The target is a peptidyl-prolyl cis-trans isomerase of the Pin1 type.

Target sequence: MADEEKLPPGWEKRMSRSSGRVYYFNHITNASQWERPSGSAGSNSKNGQGEPARVRCSHLLVKHSQSRRPSSWRQEKITRSKEEALELINGYIQKIKSGEEDFESLASQFSDCSSAKARGDLGAFSRGQMQKPFEDASFALRTGEMSGPVFTDSGIHIILRTE

The binder is a nanobody, numbered sequentially along its chain rather than by an antibody scheme.

Starting sequence: QVQLVESGGGLVQAGGSLRLSCAASRSIFSNYVMGWYRQAPGKQRELVADITTRGSAIYADSVKGRFTIARDNAKNTAYLQMNSLKPEDTAVYYCNAYPADGARRDLWGQGTQVTVSS

The predicted pose of the binder on its target:
Amino acid sequence: MADEEKLPPGWEKRMSRSSGRVYYFNHITNASQWERPSGSAGSNSKNGQGEPARVRCSHLLVKHSQSRRPSSWRQEKITRSKEEALELINGYIQKIKSGEEDFESLASQFSDCSSAKARGDLGAFSRGQMQKPFEDASFALRTGEMSGPVFTDSGIHIILRTE
Amino acid sequence: QVQLVESGGGLVQAGGSLRLSCAASRSIFSNYVMGWYRQAPGKQRELVADITTRGSAIYADSVKGRFTIARDNAKNTAYLQMNSLKPEDTAVYYCNAYPADGARRDLWGQGTQVTVSS
Repeated sequence: MADEEKLPPGWEKRMSRSSGRVYYFNHITNASQWERPSGSAGSNSKNGQGEPARVRCSHLLVKHSQSRRPSSWRQEKITRSKEEALELINGYIQKIKSGEEDFESLASQFSDCSSAKARGDLGAFSRGQMQKPFEDASFALRTGEMSGPVFTDSGIHIILRTE
Repeated sequence: QVQLVESGGGLVQAGGSLRLSCAASRSIFSNYVMGWYRQAPGKQRELVADITTRGSAIYADSVKGRFTIARDNAKNTAYLQMNSLKPEDTAVYYCNAYPADGARRDLWGQGTQVTVSS
């Protein structure tokens, strides 16, 4: 059995310092989970499906004082620190994972991107169109999967692949 | 795909003026912040000025009062009027378009040389 050698792209085993449990982390999407990831998003182990030519993603963006343009429809001047923005992002991820809130609701209310009016939807795109960390994370997600915190010059994103 | 093409650079004496233009290959995009950056030899690229679709502009402290950024949506063009030029303004000037959606890549021009002689 080659379970240790056959994690899908970007995934690695880690040890939780607080619980001592094994968990899984993806260094491309920054997603983490307790369950071993099953492989087909970017995996070559099954029916030969490669990376799709286009994906569709939604996102929730939290800007901070070091963002390239620290202003949004929510706030003319964004003063929160990068650390505070990450804390907000992590809180939203927890609410989505627990089922307390859904992604689209949080994106509509709290995203600093104008796509908030479309519940975070950015439409379909191919490689070469998005900032590189955003692009790499988007193409490493399977349909329906959510990223962890993804950092760009714009701020910190949560990305949901919808197609 | 939008392409950005700069023009208007050249050699000018200290105290002189130049007007840089940046033409976009397609219609002006309602979500783009247009900007100018510059890079002198051995230095990092720095923001000179940018201007939102609604006309709000930001300037580097080193150029405030001397440079003015503008955009002409009908001509798909952004401008940088540079007055009272100094030798330290010598650099390659790059046009930049920054999309407001926060996820799409910047677009960059190829650059135009500005040289200010004393």

The target site combines a basic patch (K63, R68, R69), a largely hydrophobic pocket (H59, L122, M130, F134, H157) and loops carrying Q129, Q131 and S154. The binder approaches mainly through CDR2 and CDR3. All structures are modelled, and every binding outcome is a prediction from the modelled interface, not a measurement. Each design is compared with the reference, the best design so far, initially the starting nanobody.

## Design 1: S56R/A103L

Should the binder carry S56R/A103L, its predicted affinity falls. In CDR3, A103 rests against the target's F134, while L103 also reaches H59, L122 and H157. In CDR2, R56 trades a glancing contact with the target's R69 for a salt bridge to E76. These added contacts do not explain the decline, and neither substitution is kept.

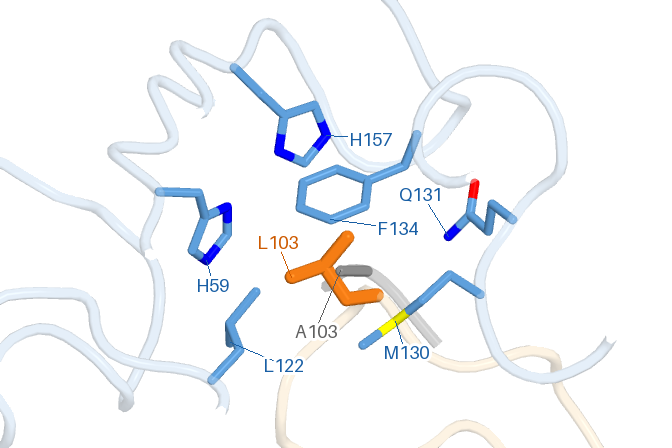
A103L beside target H59, L122, F134 and H157, with the old side chain gray, the new one orange and target residues blue. Only one of the repeated predictions is pictured each time, with dashes for its possible hydrogen bonds; the text goes by what most predictions agree on, which may be fewer bonds.

## Design 2: Y98F/G102L/A103Y

In silico, Y98F/G102L/A103Y fares far worse than the reference, with no reliable binding pose. F98 lacks the hydroxyl with which Y98 can hydrogen-bond to the target's S154. The other substitutions add bulk where the CDR3 backbone meets the target's Q131 and S154, so crowding is a plausible cause.

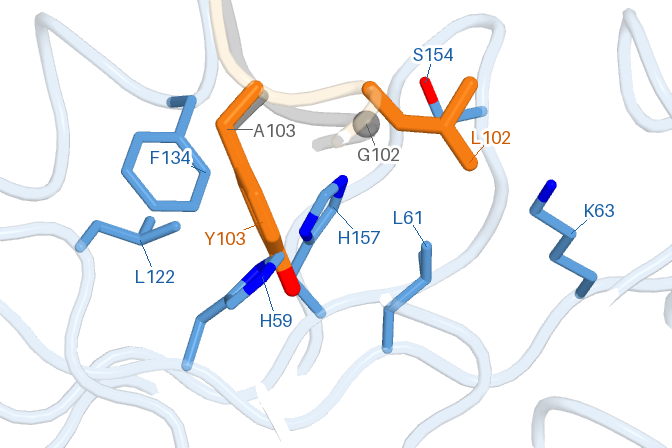
A103Y and G102L laid onto the reference pose, near target H59, L122, F134 and S154.

## Design 3: D50S/R105K

Swap in D50S/R105K and the binder is predicted to bind about as well as the reference, which stays in place. S50 gives up CDR2's salt bridge to the target's R69. K105 loses contact with G128 but keeps the backbone hydrogen bond to Q129 and still lies along M130. Neither original side chain appears indispensable here.

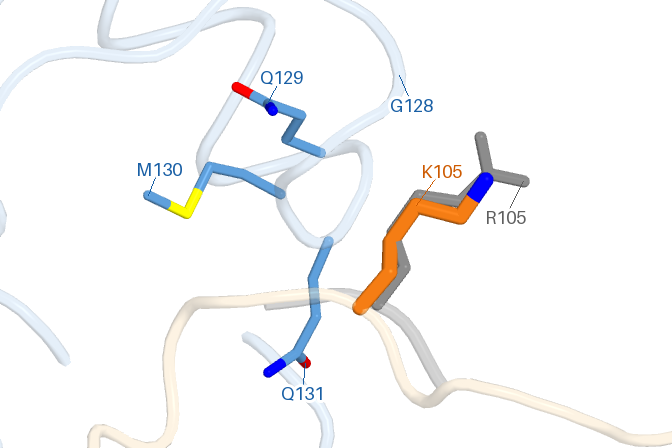
R105K beside target G128, Q129 and M130.

## Design 4: N96D/R105E

If we introduce N96D/R105E, we expect far looser binding, as no dependable pose emerges. In the reference, N96 hydrogen-bonds to the target's R68, and R105 runs along G128 to M130. Both substitutions make CDR3 more negative, so simply adding acids does not seem to suit this site despite its basic patch.

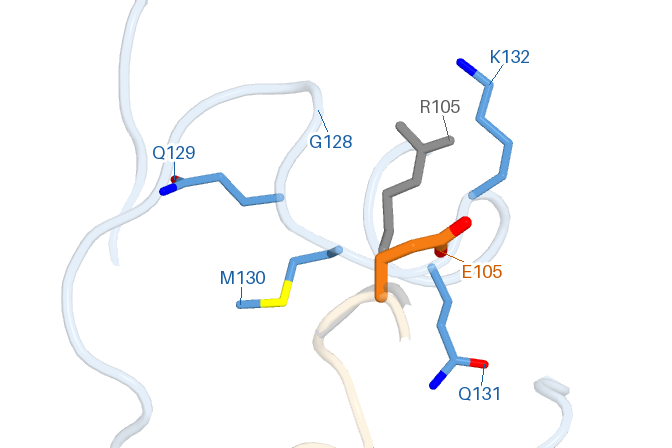
R105E with target G128, Q129, M130 and K132.

## Design 5: S56D/I58R/R104L

Should the binder carry S56D/I58R/R104L, its predicted affinity rises, and this becomes the reference. The D56 backbone hydrogen-bonds to the target's R69. R58, like isoleucine before it, leans on R69, and it adds a hydrogen bond to the R68 backbone despite the like charges. L104 extends its contact from M130 to Q129, and leucine plausibly suits the nonpolar methionine.

Elsewhere, the binder's A100 backbone engages K63, while the hydrogen bonds from Y98 to S154 and from G102 to Q131 disappear. No single substitution can take the credit.

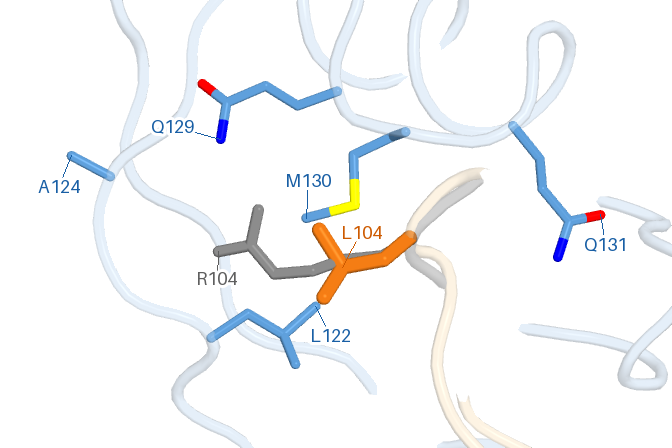
R104L beside target Q129, M130 and Q131.

## Design 6: R58K/G102L/D106Y

In silico, affinity declines with R58K/G102L/D106Y. K58 preserves the hydrogen bond to the target's R68 backbone. L102 touches C113 but loses glycine's backbone bond to S154, and Y106 replaces a salt bridge to R68 with hydrogen bonds to R68 and D153. These CDR3 losses are the likelier causes.

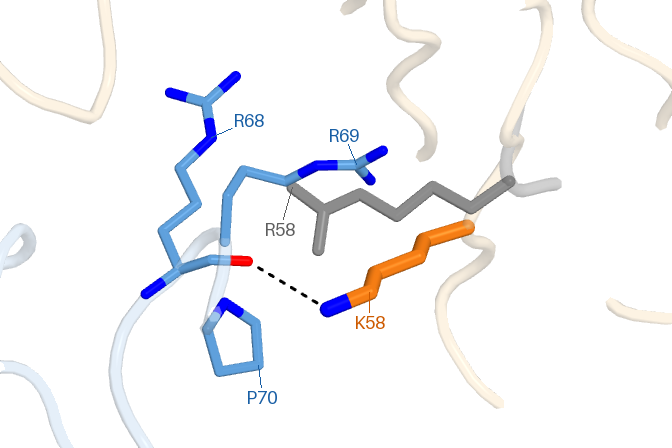
R58K beside target R68, R69 and P70.

## Design 7: R54G/A103P

Swap in R54G/A103P and the result is a stronger predicted binder, which becomes the reference. Position 54 makes no lasting contact before or after. P103 keeps the backbone hydrogen bond to the target's Q131 and spreads from F134 to H59, L122 and M130. A compact, rigid proline is a natural fit for a prolyl isomerase's pocket, although R54G may also contribute. The binder's D56 now forms a salt bridge with R69.

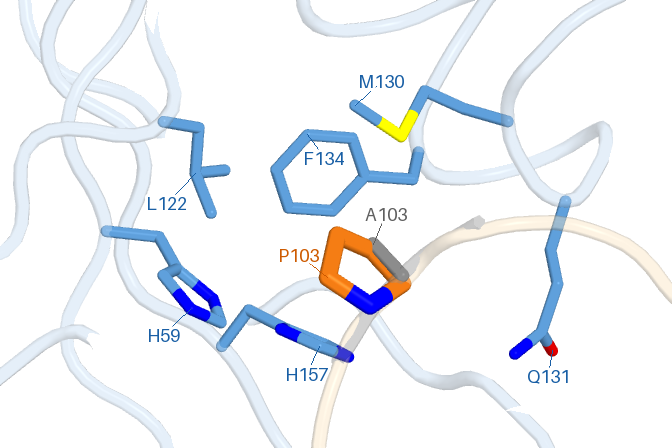
A103P among target H59, L122, M130, Q131 and F134.

## Design 8: I51W/G102V/P103I

If we introduce I51W/G102V/P103I, predicted binding is far looser, and the model finds no convincing pose. Branched side chains replace the glycine at the target's S154 and the proline in the pocket, possibly distorting the CDR3 tip. I51 has no regular target contact, but a tryptophan there could disturb the nanobody's fold.

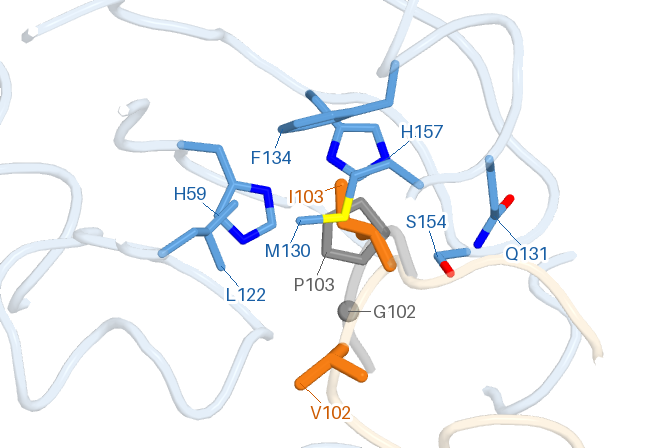
P103I and G102V with target H59, L122, F134 and S154.

## Design 9: L104I/D106N

Should the binder carry L104I/D106N, its predicted affinity falls sharply. I104 still rests on the target's M130, whereas neutral N106 loses the salt bridge to R68 and hydrogen-bonds to D153 instead. The lost charge pairing is the most visible explanation, though isoleucine's branching may also matter.

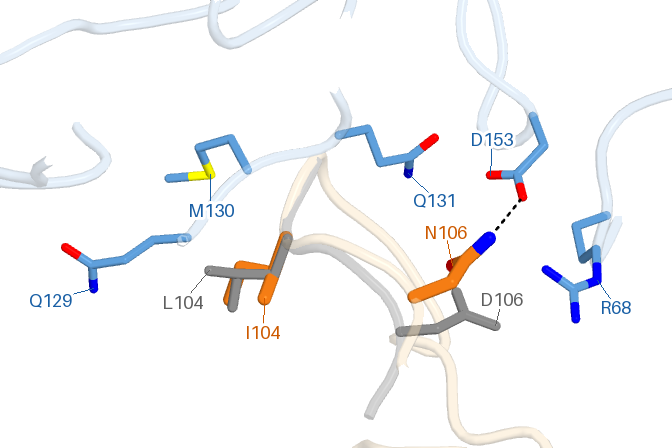
L104I and D106N near target M130, R68 and D153.

## Design 10: N31R/V33A

In silico, N31R/V33A binds less well than the reference. In CDR1, N31 only brushes the target's S114 and V33 grazes R69, and neither replacement maintains a contact. Such small losses say little about the cause.

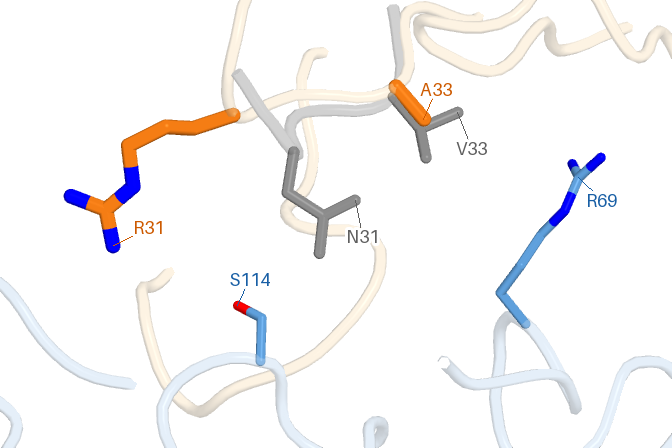
N31R and V33A with target R69 and S114.

## Design 11: Y32R/V33A/A57T/P99D

Swap in Y32R/V33A/A57T/P99D and predicted binding strengthens, making this the reference. R32 and A33 have no sustained target contact, and T57 just skims R69. Unlike P99, D99 hydrogen-bonds to the target's S154 through its backbone.

Nearby, the binder's Y98 gains a hydrogen bond to R69, and D101 exchanges its bond to the S114 backbone for a salt bridge with K63. Removing the proline may let CDR3 settle against the basic patch. V33A also appears in design 10, so it is evidently tolerable in some settings.

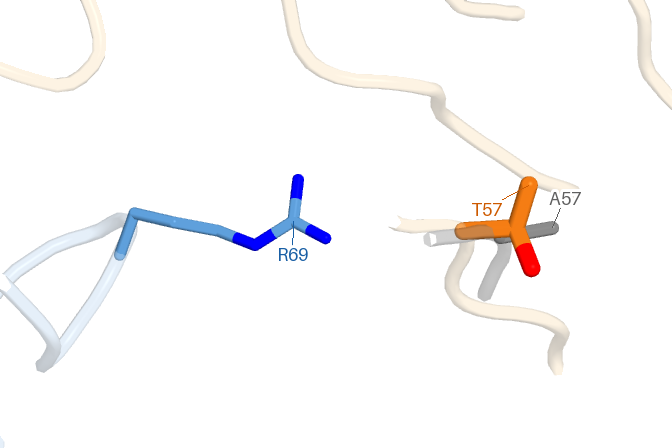
A57T beside target R69.

## Design 12: T57L/R58P/D106E

If we introduce T57L/R58P/D106E, we expect looser binding. E106 retains the salt bridge to the target's R68, but L57 and P58 fall out of contact, removing R58's hold on R68 and R69. The binder's D56–R69 and D101–K63 salt bridges and Y98–R69 hydrogen bond also vanish, while D101 returns to S114. Proline may unsettle CDR2 and, with it, the wider polar network.

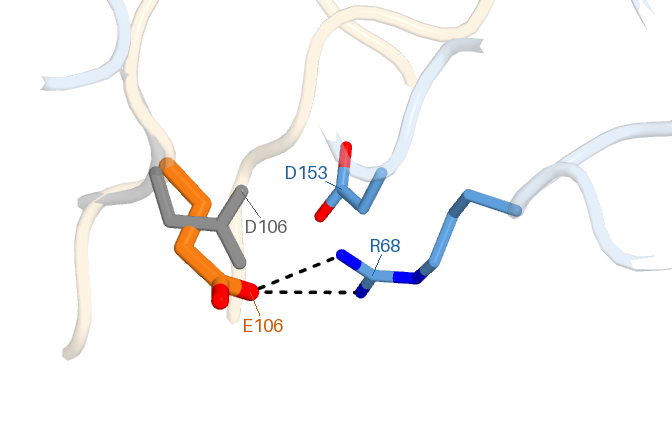
D106E beside target R68 and D153.

## Design 13: A100I/G102D

Should the binder carry A100I/G102D, its predicted affinity drops steeply. I100 keeps alanine's contacts with the target's K63 and R69, but D102 loses the backbone bond to S154 and merely skirts C113 and S114. The pose shifts, breaking the binder's D56–R69, N96–R68 and D101–K63 links. Every design that replaces G102 fares worse, suggesting a need for glycine, though none changes it alone.

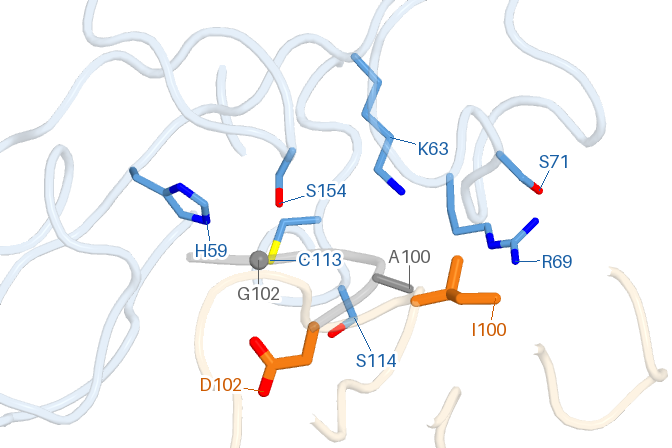
A100I and G102D near target K63, R69, C113, S114 and S154.

## Design 14: D101E/L104G/R105W

In silico, affinity declines markedly with D101E/L104G/R105W. The longer E101 loses the salt bridge to the target's K63, and G104 has no side chain to cover M130. W105 keeps the backbone bond to Q129 but loses the one to G128. The damage may be spread across CDR3.

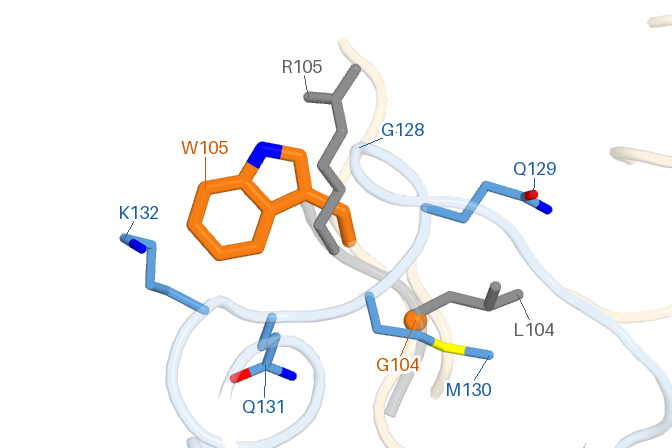
R105W and L104G beside target G128, Q129, M130 and Q131.

## Design 15: D50K/Y98R/P103Y/L104G

Swap in D50K/Y98R/P103Y/L104G and the binder is predicted to be far weaker, with no credible pose. K50 and R98 put positive charges where aspartate and tyrosine engage the target's R69 and R68. Y103 may overfill the pocket, and G104 removes the leucine lying on M130.

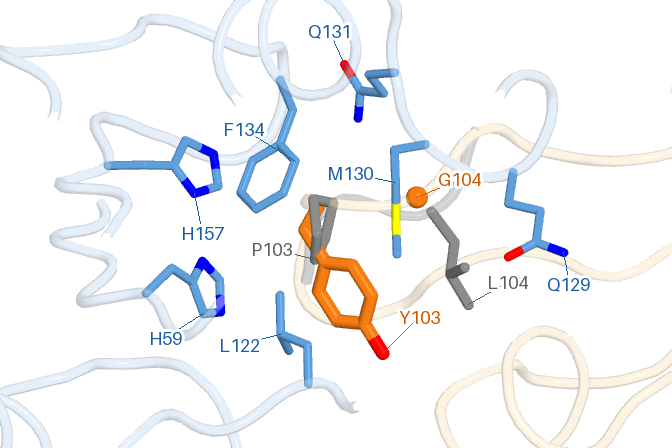
P103Y and L104G with target H59, L122, M130 and F134.

## What the target favors

Design 11 is the best overall, with a confidently modelled interface and far stronger predicted binding than the start. It carries Y32R/V33A/R54G/S56D/A57T/I58R/P99D/A103P/R104L.

Final sequence: QVQLVESGGGLVQAGGSLRLSCAASRSIFSNRAMGWYRQAPGKQRELVADITTGGDTRYADSVKGRFTIARDNAKNTAYLQMNSLKPEDTAVYYCNAYDADGPLRDLWGQGTQVTVSS

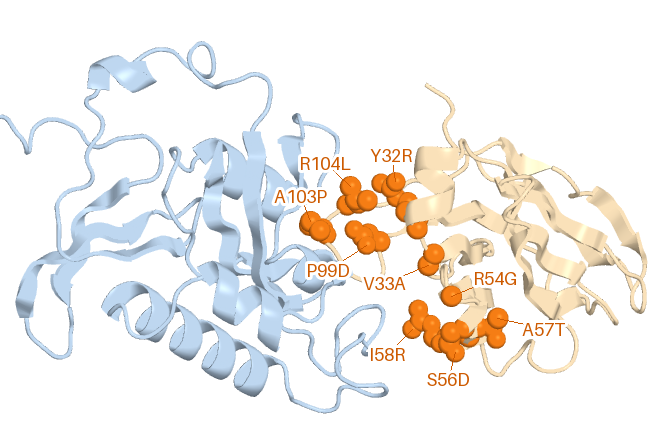
The final complex, with the target pale blue, the binder pale orange and side chains that differ from the start as orange spheres.

The predictions favor a compact CDR3 tip: G102 against the target's S154, P103 in the hydrophobic pocket and L104 over M130. Binder position 105 pairs its backbone with Q129 and appears to accept arginine or lysine.

At the basic patch, they favor precisely placed aspartates: the binder's D106 at R68, D101 at K63 and D56 at R69. Y37, N96, Y98 and R58 add hydrogen bonds around the two arginines, and the D99 backbone engages S154.

Designs fare worse with a side chain at binder position 102, leucine, isoleucine or tyrosine at 103, glycine at 104, glutamate or tryptophan at 105, a neutral residue at 106 or proline at 58. Because all these substitutions come in combinations, they are tendencies to heed rather than isolated effects.